Student: How does a small helical binder grip a surface where aromatic and aliphatic side chains lie among charged and polar ones? The target is a DUF3293 domain-containing protein from Thalassotalea, possibly just one domain of it, and the binder has 69 residues.

Target sequence: MSKQLSPQLMKIYQDTLYQVTINNETFPIELGESEGALHLWLQQQGVYAAALISAYNPYSEKLSEEENLKADNNLQSELKETGYQFHCGQGQSPSGDWIEPSVLVLNIDRRNACLLAQKYRQNAFVFLFSTPSHTLSEIVVSEE

Starting binder: MEEARERLLEIFREKAPELTEEEIEEIVDEIIENLGSNPELLERDIEILEDDEGVEEWGMRILEHIRRR

Computed backbone of the complex, before any changes:
Amino acid sequence: MSKQLSPQLMKIYQDTLYQVTINNETFPIELGESEGALHLWLQQQGVYAAALISAYNPYSEKLSEEENLKADNNLQSELKETGYQFHCGQGQSPSGDWIEPSVLVLNIDRRNACLLAQKYRQNAFVFLFSTPSHTLSEIVVSEE
Amino acid sequence: MEEARERLLEIFREKAPELTEEEIEEIVDEIIENLGSNPELLERDIEILEDDEGVEEWGMRILEHIRRR
């Protein structure tokens, strides 16, 4: 049986403003279908799937800055060792009262993205599936 | 989903003549595995792909990912 997020937690993920910075340019990651600049960039790079994953605050439990930075460093080191390209991104509340650093991992399939998010004890992540016509971005519960 | 799989196979057979049947099956299975449980978006994507000229190149990118070492 798949684990589900509470409606309140799911709403937080749905309301979060996601973005990624690539070559000093910042792209919003729009939930749903997008034909915007990030979509065009992904197609130009030959990326068909990607995942925005954070190592911060596992299970939404606030940790110290030092603990979160260590987890983030571990995530980035693991990505380098496994050969994934990635770029720094973030999720931000609409009010701006919190920002959670994350990474956009390129050409990671859904199953491996779920496994990676589970390893870093994240409740959910944003999965991007990019077709020639648009990029579909959706919130995926890590235990699905 | 089996209906969607068959439609995707036919699209690649028509639009990606340089790919073998085995390669097409790998690509289509990867696409299906990466799609969520949103059937409305799956059907729309299939309709768009039927008219898209970029399908062969897109499929080859997916295949490269599947087979990287």

Tutor: It has to cover nonpolar surface without stranding polar groups away from water. The target offers F127, F129 and L136 on strands, Y48 and P132 in loops, and charges such as E33, D109 and R110. All structures and outcomes here are computed, and none is measured.

Student: The starting design is the current lead, and the first step is R68A. R68, in the binder's fourth helix, has no steady target contact. What happens?

Tutor: Predicted binding is unchanged. Alanine makes no steady contact either, though binder N34 loses a backbone hydrogen bond to target R110. The substitution is not kept.

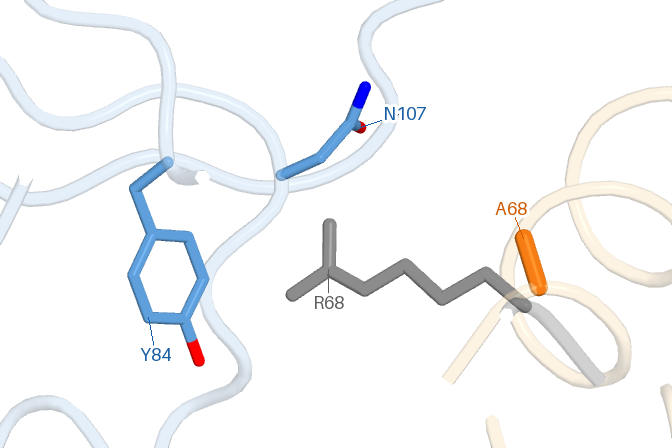
R68A near target Y84 and N107, with the old side chain gray, the new one orange and target residues blue. Here and below, any dashes link polar atoms that lie close in one sampled model; the text goes by what most predictions agree on, which may be fewer bonds.

Student: And R68K, which retains the charge of that unengaged arginine?

Tutor: It is predicted to be neutral and is set aside. Lysine also finds no lasting partner, so this position seems to contribute little.

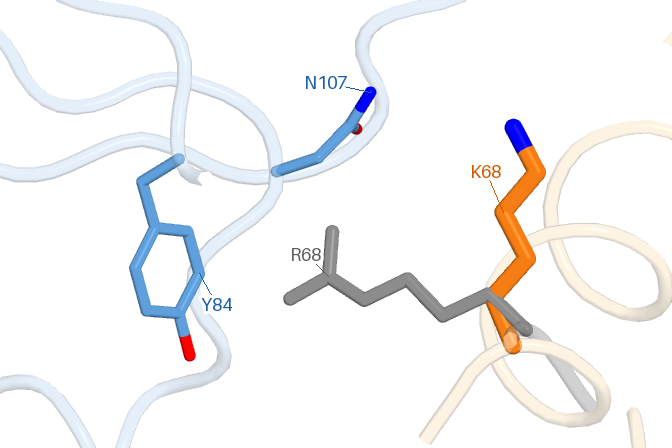
R68K with target Y84 and N107.

Student: What about R44N/I62A? Binder R44, in the third helix, forms a salt bridge with target E33, and I62, in the fourth, rests against target Y48.

Tutor: The pair is predicted to impair binding and is dropped. N44 only grazes target E33 and H134, A62 still meets Y48, and binder N34 loses its hydrogen bonds to target R110. Either the missing salt bridge or the smaller nonpolar side chain could be responsible.

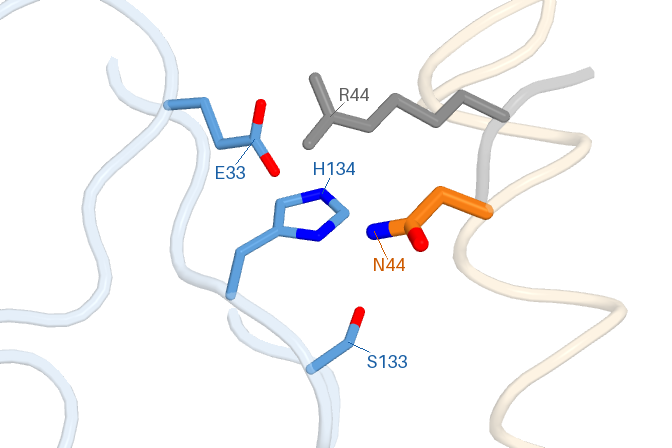
R44N with target E33, S133 and H134.

Student: D45, in the binder's third helix, hydrogen-bonds to target H134. What does D45E do?

Tutor: Predicted binding is greatly improved, and this becomes the current lead. Glutamate keeps the bond and also lies against target H134 and L136. Its extra methylene probably brings more nonpolar surface within reach of them.

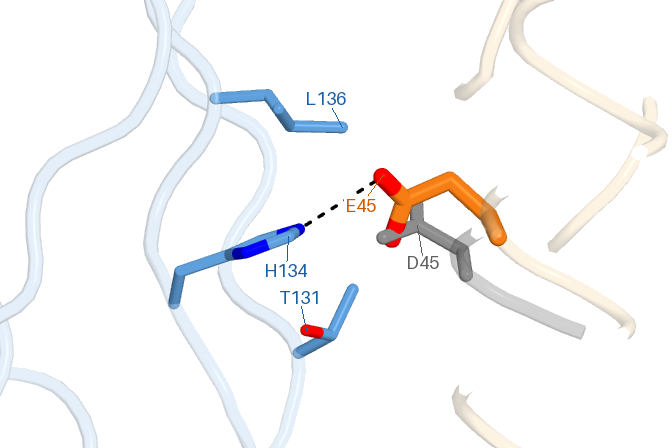
D45E with target T131, H134 and L136.

Student: Then N34F/I62T? Binder N34, in the second helix, contacts target D109, F127 and F129 and hydrogen-bonds with R110, while I62 touches target Y48.

Tutor: This variant is predicted to bind far worse and is discarded. Its placement is too uncertain to read contacts from. Phenylalanine may crowd a snug polar site, or threonine may suit the tyrosine ring poorly, but the effects cannot be separated.

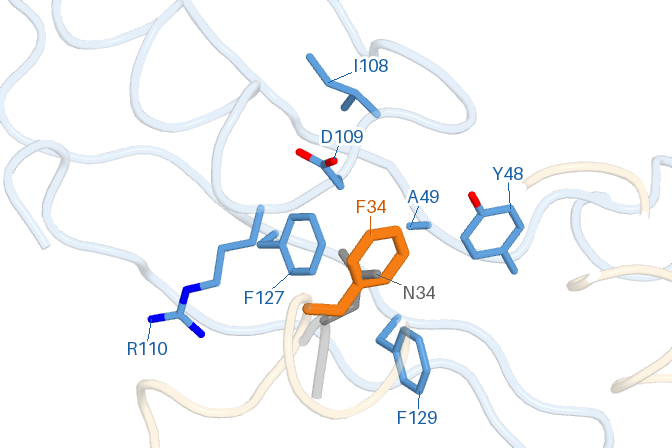
N34F amid target Y48, D109, R110, F127 and F129.

Student: How does W58F fare? W58, in the binder's fourth helix, covers target F129, T131 and P132 and hydrogen-bonds to the backbone of S130.

Tutor: Predicted binding is reduced, so tryptophan stays. Phenylalanine touches the same side chains but has no donor for S130. That loss plausibly matters, even though binder R61 gains hydrogen bonds to target Q43.

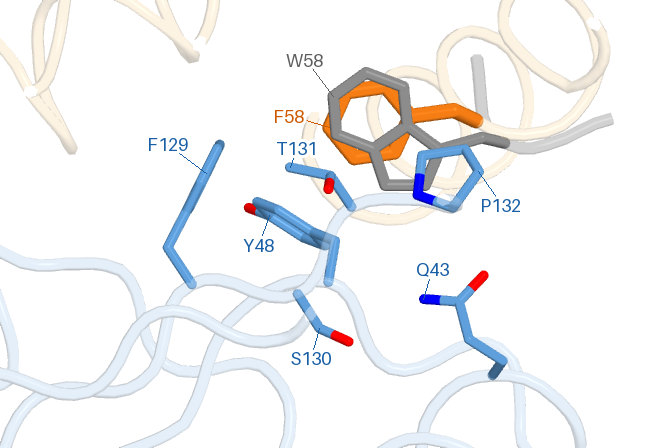
W58F with target F129, S130, T131 and P132.

Student: Binder I48, in the third helix, just brushes target S133 and H134. What of I48L?

Tutor: The swap is predicted to be neutral and is not adopted. Leucine makes the same faint contact, so branching probably matters little here.

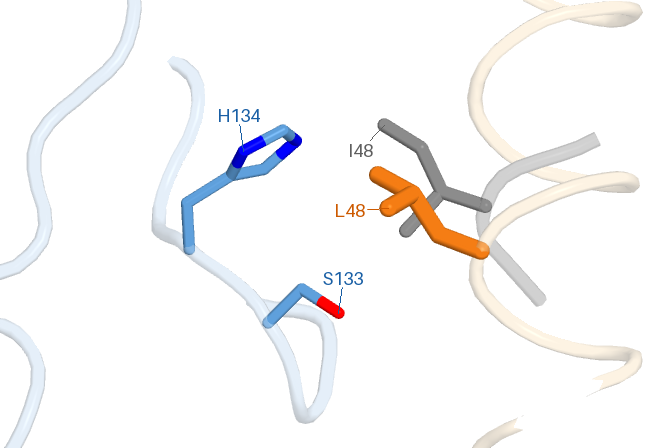
I48L with target S133 and H134.

Student: And L41Y, where the leucine in that same helix sits against target L136?

Tutor: It is predicted to be strongly deleterious, and leucine stays. Tyrosine still touches L136, but binder E45 loses its contact there, and N34 loses target D109. The bulky ring may disturb its neighbors' fit, which new hydrogen bonds elsewhere apparently do not offset.

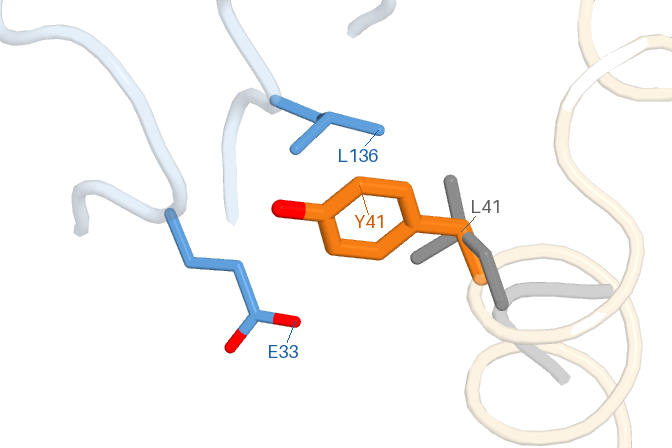
L41Y with target E33 and L136.

Student: What follows from S37P/H65V? Binder S37 is a loop residue without steady target contact. H65, in the fourth helix, touches target Y48 and N107 and hydrogen-bonds to the latter.

Tutor: The pair is predicted to improve binding, and both substitutions enter the current lead. The binder shifts: V65 meets target Y48, N107 and I108, P37 has no steady contact, and binder E45 gains a hydrogen bond to target T131. Valine may fit the tyrosine better, or proline may stiffen the loop, but neither is tested alone.

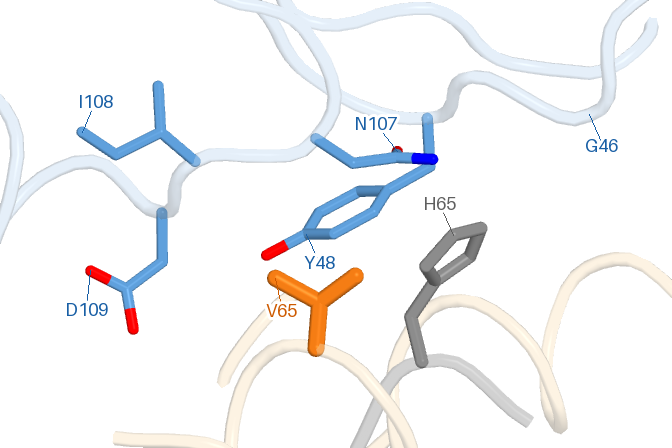
H65V with target Y48, N107, I108 and D109.

Student: D52, in a binder loop, lies against target P132. Does D52Y make a difference?

Tutor: Predicted binding is unchanged, so aspartate remains. Tyrosine also meets P132, while contacts elsewhere come and go. Aromatic rings often stack well on proline, but no net gain appears here.

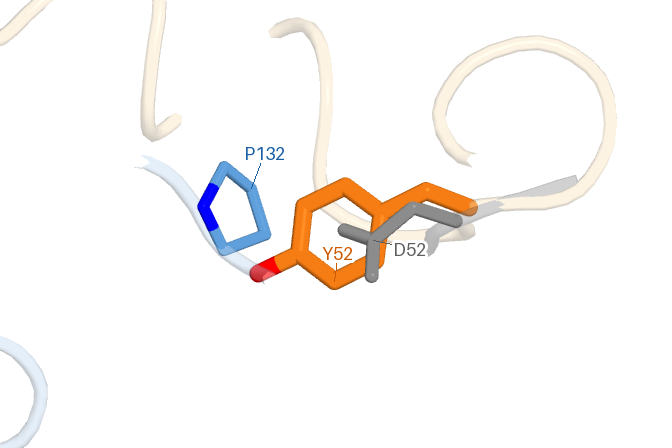
D52Y with target P132.

Student: What about E50A, at a third-helix position with no steady target contact?

Tutor: It is predicted to be neutral and is left out. Alanine does not engage the target either, which suggests the position lies outside the interface.

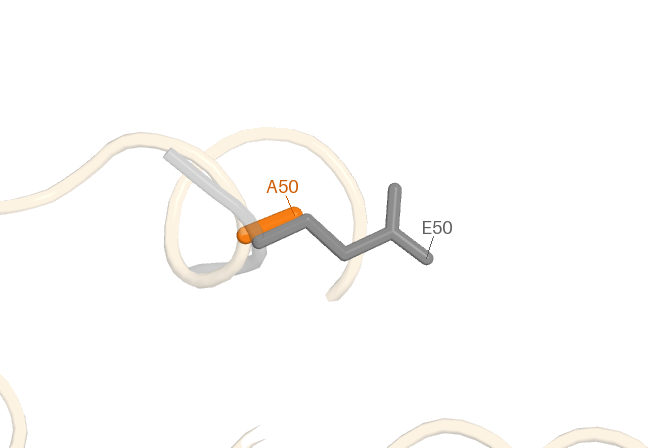
E50A, with no target residue close enough to draw.

Student: Binder R61, in the fourth helix, touches target G46, Y48 and N107 and hydrogen-bonds to the G46 backbone. And R61Q?

Tutor: The variant is predicted to bind about as well and is not kept. Glutamine retains only the touch on G46, while binder R68 gains a hydrogen bond to the target N107 backbone. Arginine's contacts seem dispensable or easily compensated.

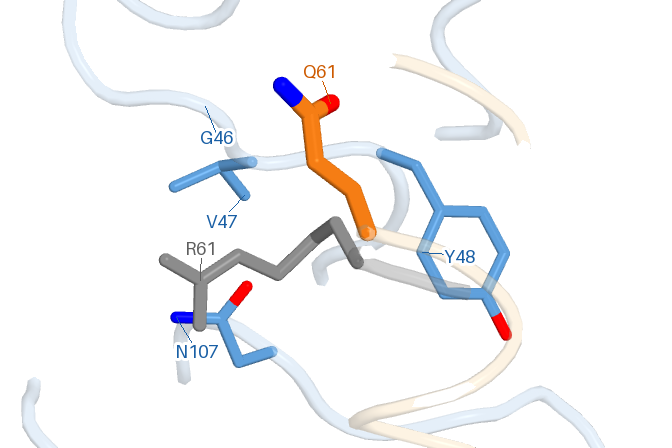
R61Q with target G46, V47, Y48 and N107.

Student: Now L35V/N38Q. L35, in the binder's second helix, leans on target F129, and loop residue N38 skims target L136 and E138.

Tutor: Predicted binding is reduced, and neither is retained. V35 still reaches F129, and Q38 faintly touches L136. The shorter valine may cover the ring less well, but the contacts do not settle the cause.

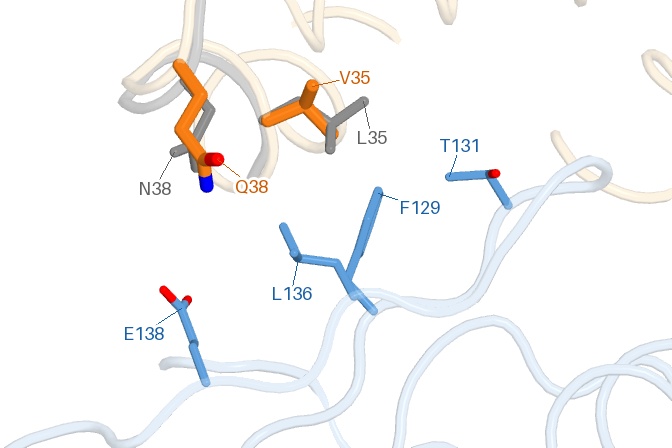
L35V/N38Q with target F129, T131, L136 and E138.

Student: Binder L41 now contacts target E33 and L136. What does L41A do?

Tutor: It is predicted to impair binding and is dropped. Alanine loses L136 and hardly reaches E33. Taken with the tyrosine result, this suggests a space suited to a medium-sized aliphatic side chain.

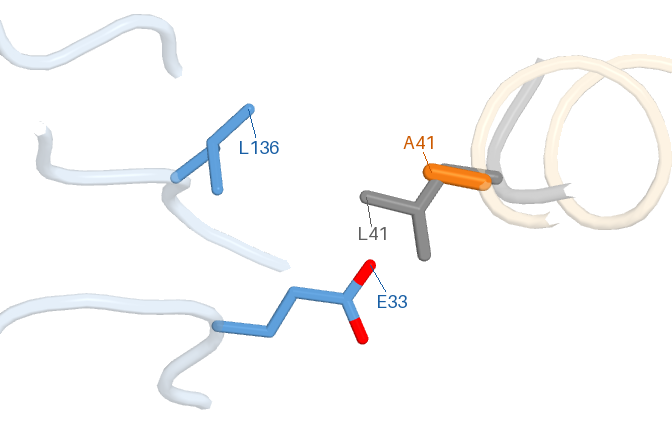
L41A with target E33 and L136.

Student: E30, in the binder's second helix, rests on target Y48 and hydrogen-bonds to it. How about E30D?

Tutor: Predicted binding is unchanged, and glutamate stays. Aspartate preserves both interactions, so either length seems able to serve the tyrosine.

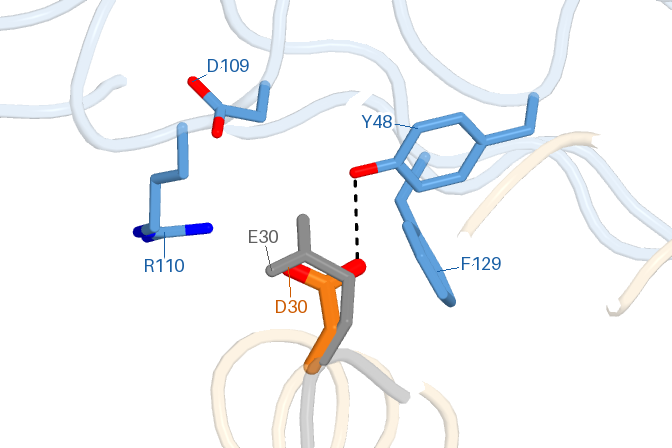
E30D with target Y48, D109, R110 and F129.

Student: And E45V? Binder E45 now hydrogen-bonds to target T131, S133 and H134 and lies against T131.

Tutor: This is predicted to be beneficial and becomes the current lead. The pose shifts, and valine trades those bonds for contact with target F129 and L136, while binder I31 regains F129. As with D45E, the likely gain is nonpolar contact, now without a carboxylate that is costly to pull out of water.

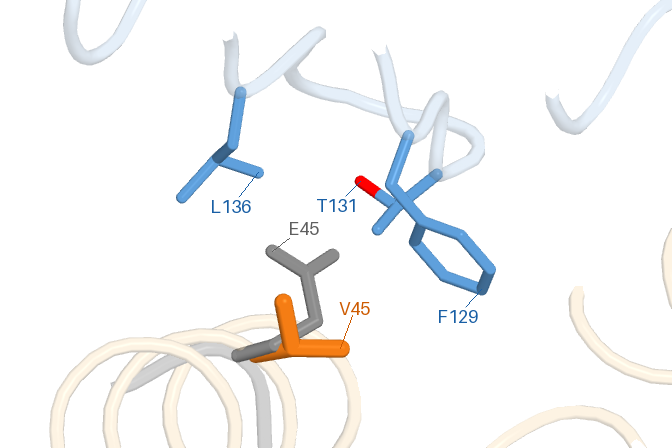
E45V with target F129, T131 and L136, the old binder laid onto the new pose.

Student: What about I48L/W58Y? Binder I48 now touches target H134 and L136. W58 spans target F129 through P132 and hydrogen-bonds to the S130 backbone.

Tutor: Together they are predicted to be neutral and are not carried forward. L48 adds contact with target T131, and Y58 loses F129 but keeps the S130 bond. Since phenylalanine lacks that bond and fares worse, a donor probably matters, although tyrosine is not tested alone.

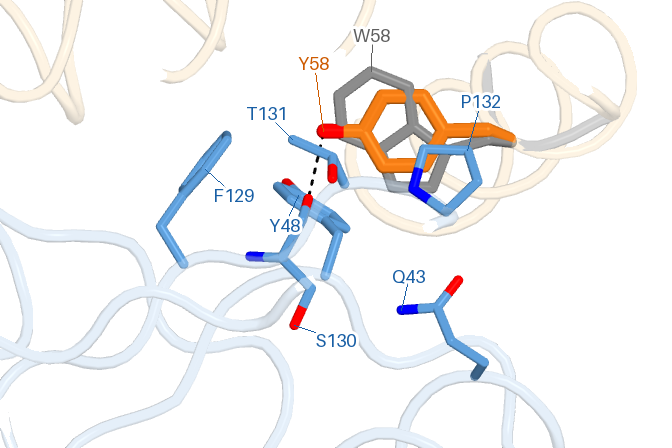
W58Y with target F129, S130, T131 and P132.

Student: And L49R/G54R? Binder L49, in the third helix, rests on target T131, and loop residue G54 has only a glancing contact with target P132.

Tutor: Predicted binding is sharply reduced, so both are discarded. R54 meets P132, but R49 has no steady contact, and binder V45 and I48 lose target L136. Arginine may disrupt the nonpolar face, or the loop may need glycine's flexibility.

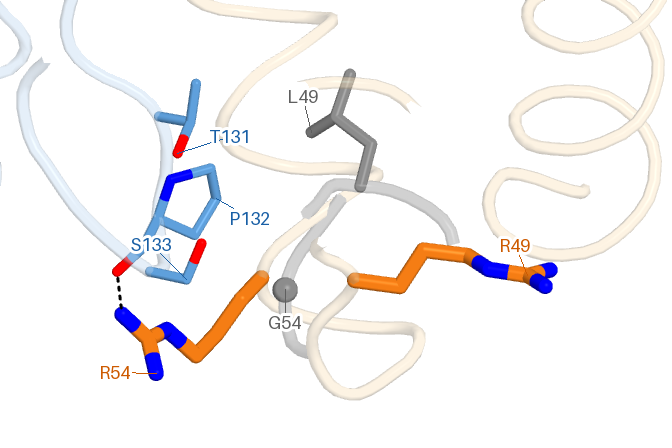
L49R/G54R with target T131, P132 and S133.

Student: Which design comes out best overall?

Tutor: The one carrying S37P/D45V/H65V relative to the start. It is predicted to bind far better, with a confidently modelled interface.

Final binder: MEEARERLLEIFREKAPELTEEEIEEIVDEIIENLGPNPELLERVIEILEDDEGVEEWGMRILEVIRRR

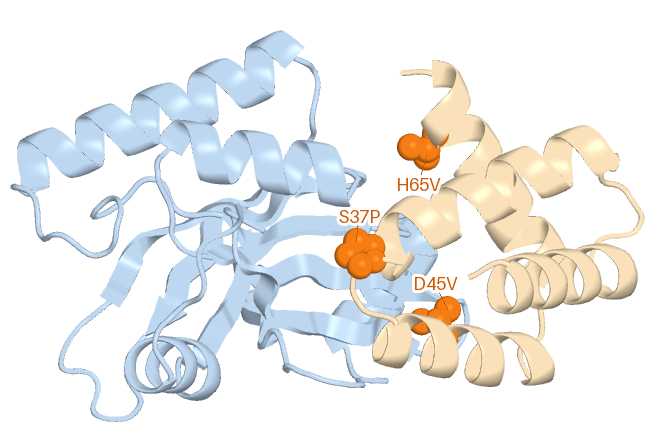
The final complex, with the target pale blue, the binder pale orange and side chains that differ from the start as orange spheres.

Student: So what does this target want from a binder?

Tutor: The predictions favor nonpolar cover over target F129 and L136, supplied by binder I31, L35, L41, V45 and I48. The clearest preferences are leucine at 41 and valine over either acid at 45. At binder 58 they favor an aromatic ring that can donate a hydrogen bond to the target S130 backbone. Target Y48 is met by binder I62, V65 and an acid at 30.

Paired substitutions give weaker support for P37 with V65, and for keeping binder N34 by target R110, R44 by E33, L49 by T131, and G54 in its loop. Binder positions 50, 61 and 68 look tolerant. The predictions argue against alanine or tyrosine at 41, phenylalanine at 58, and the combinations N34F/I62T, R44N/I62A, L35V/N38Q and L49R/G54R.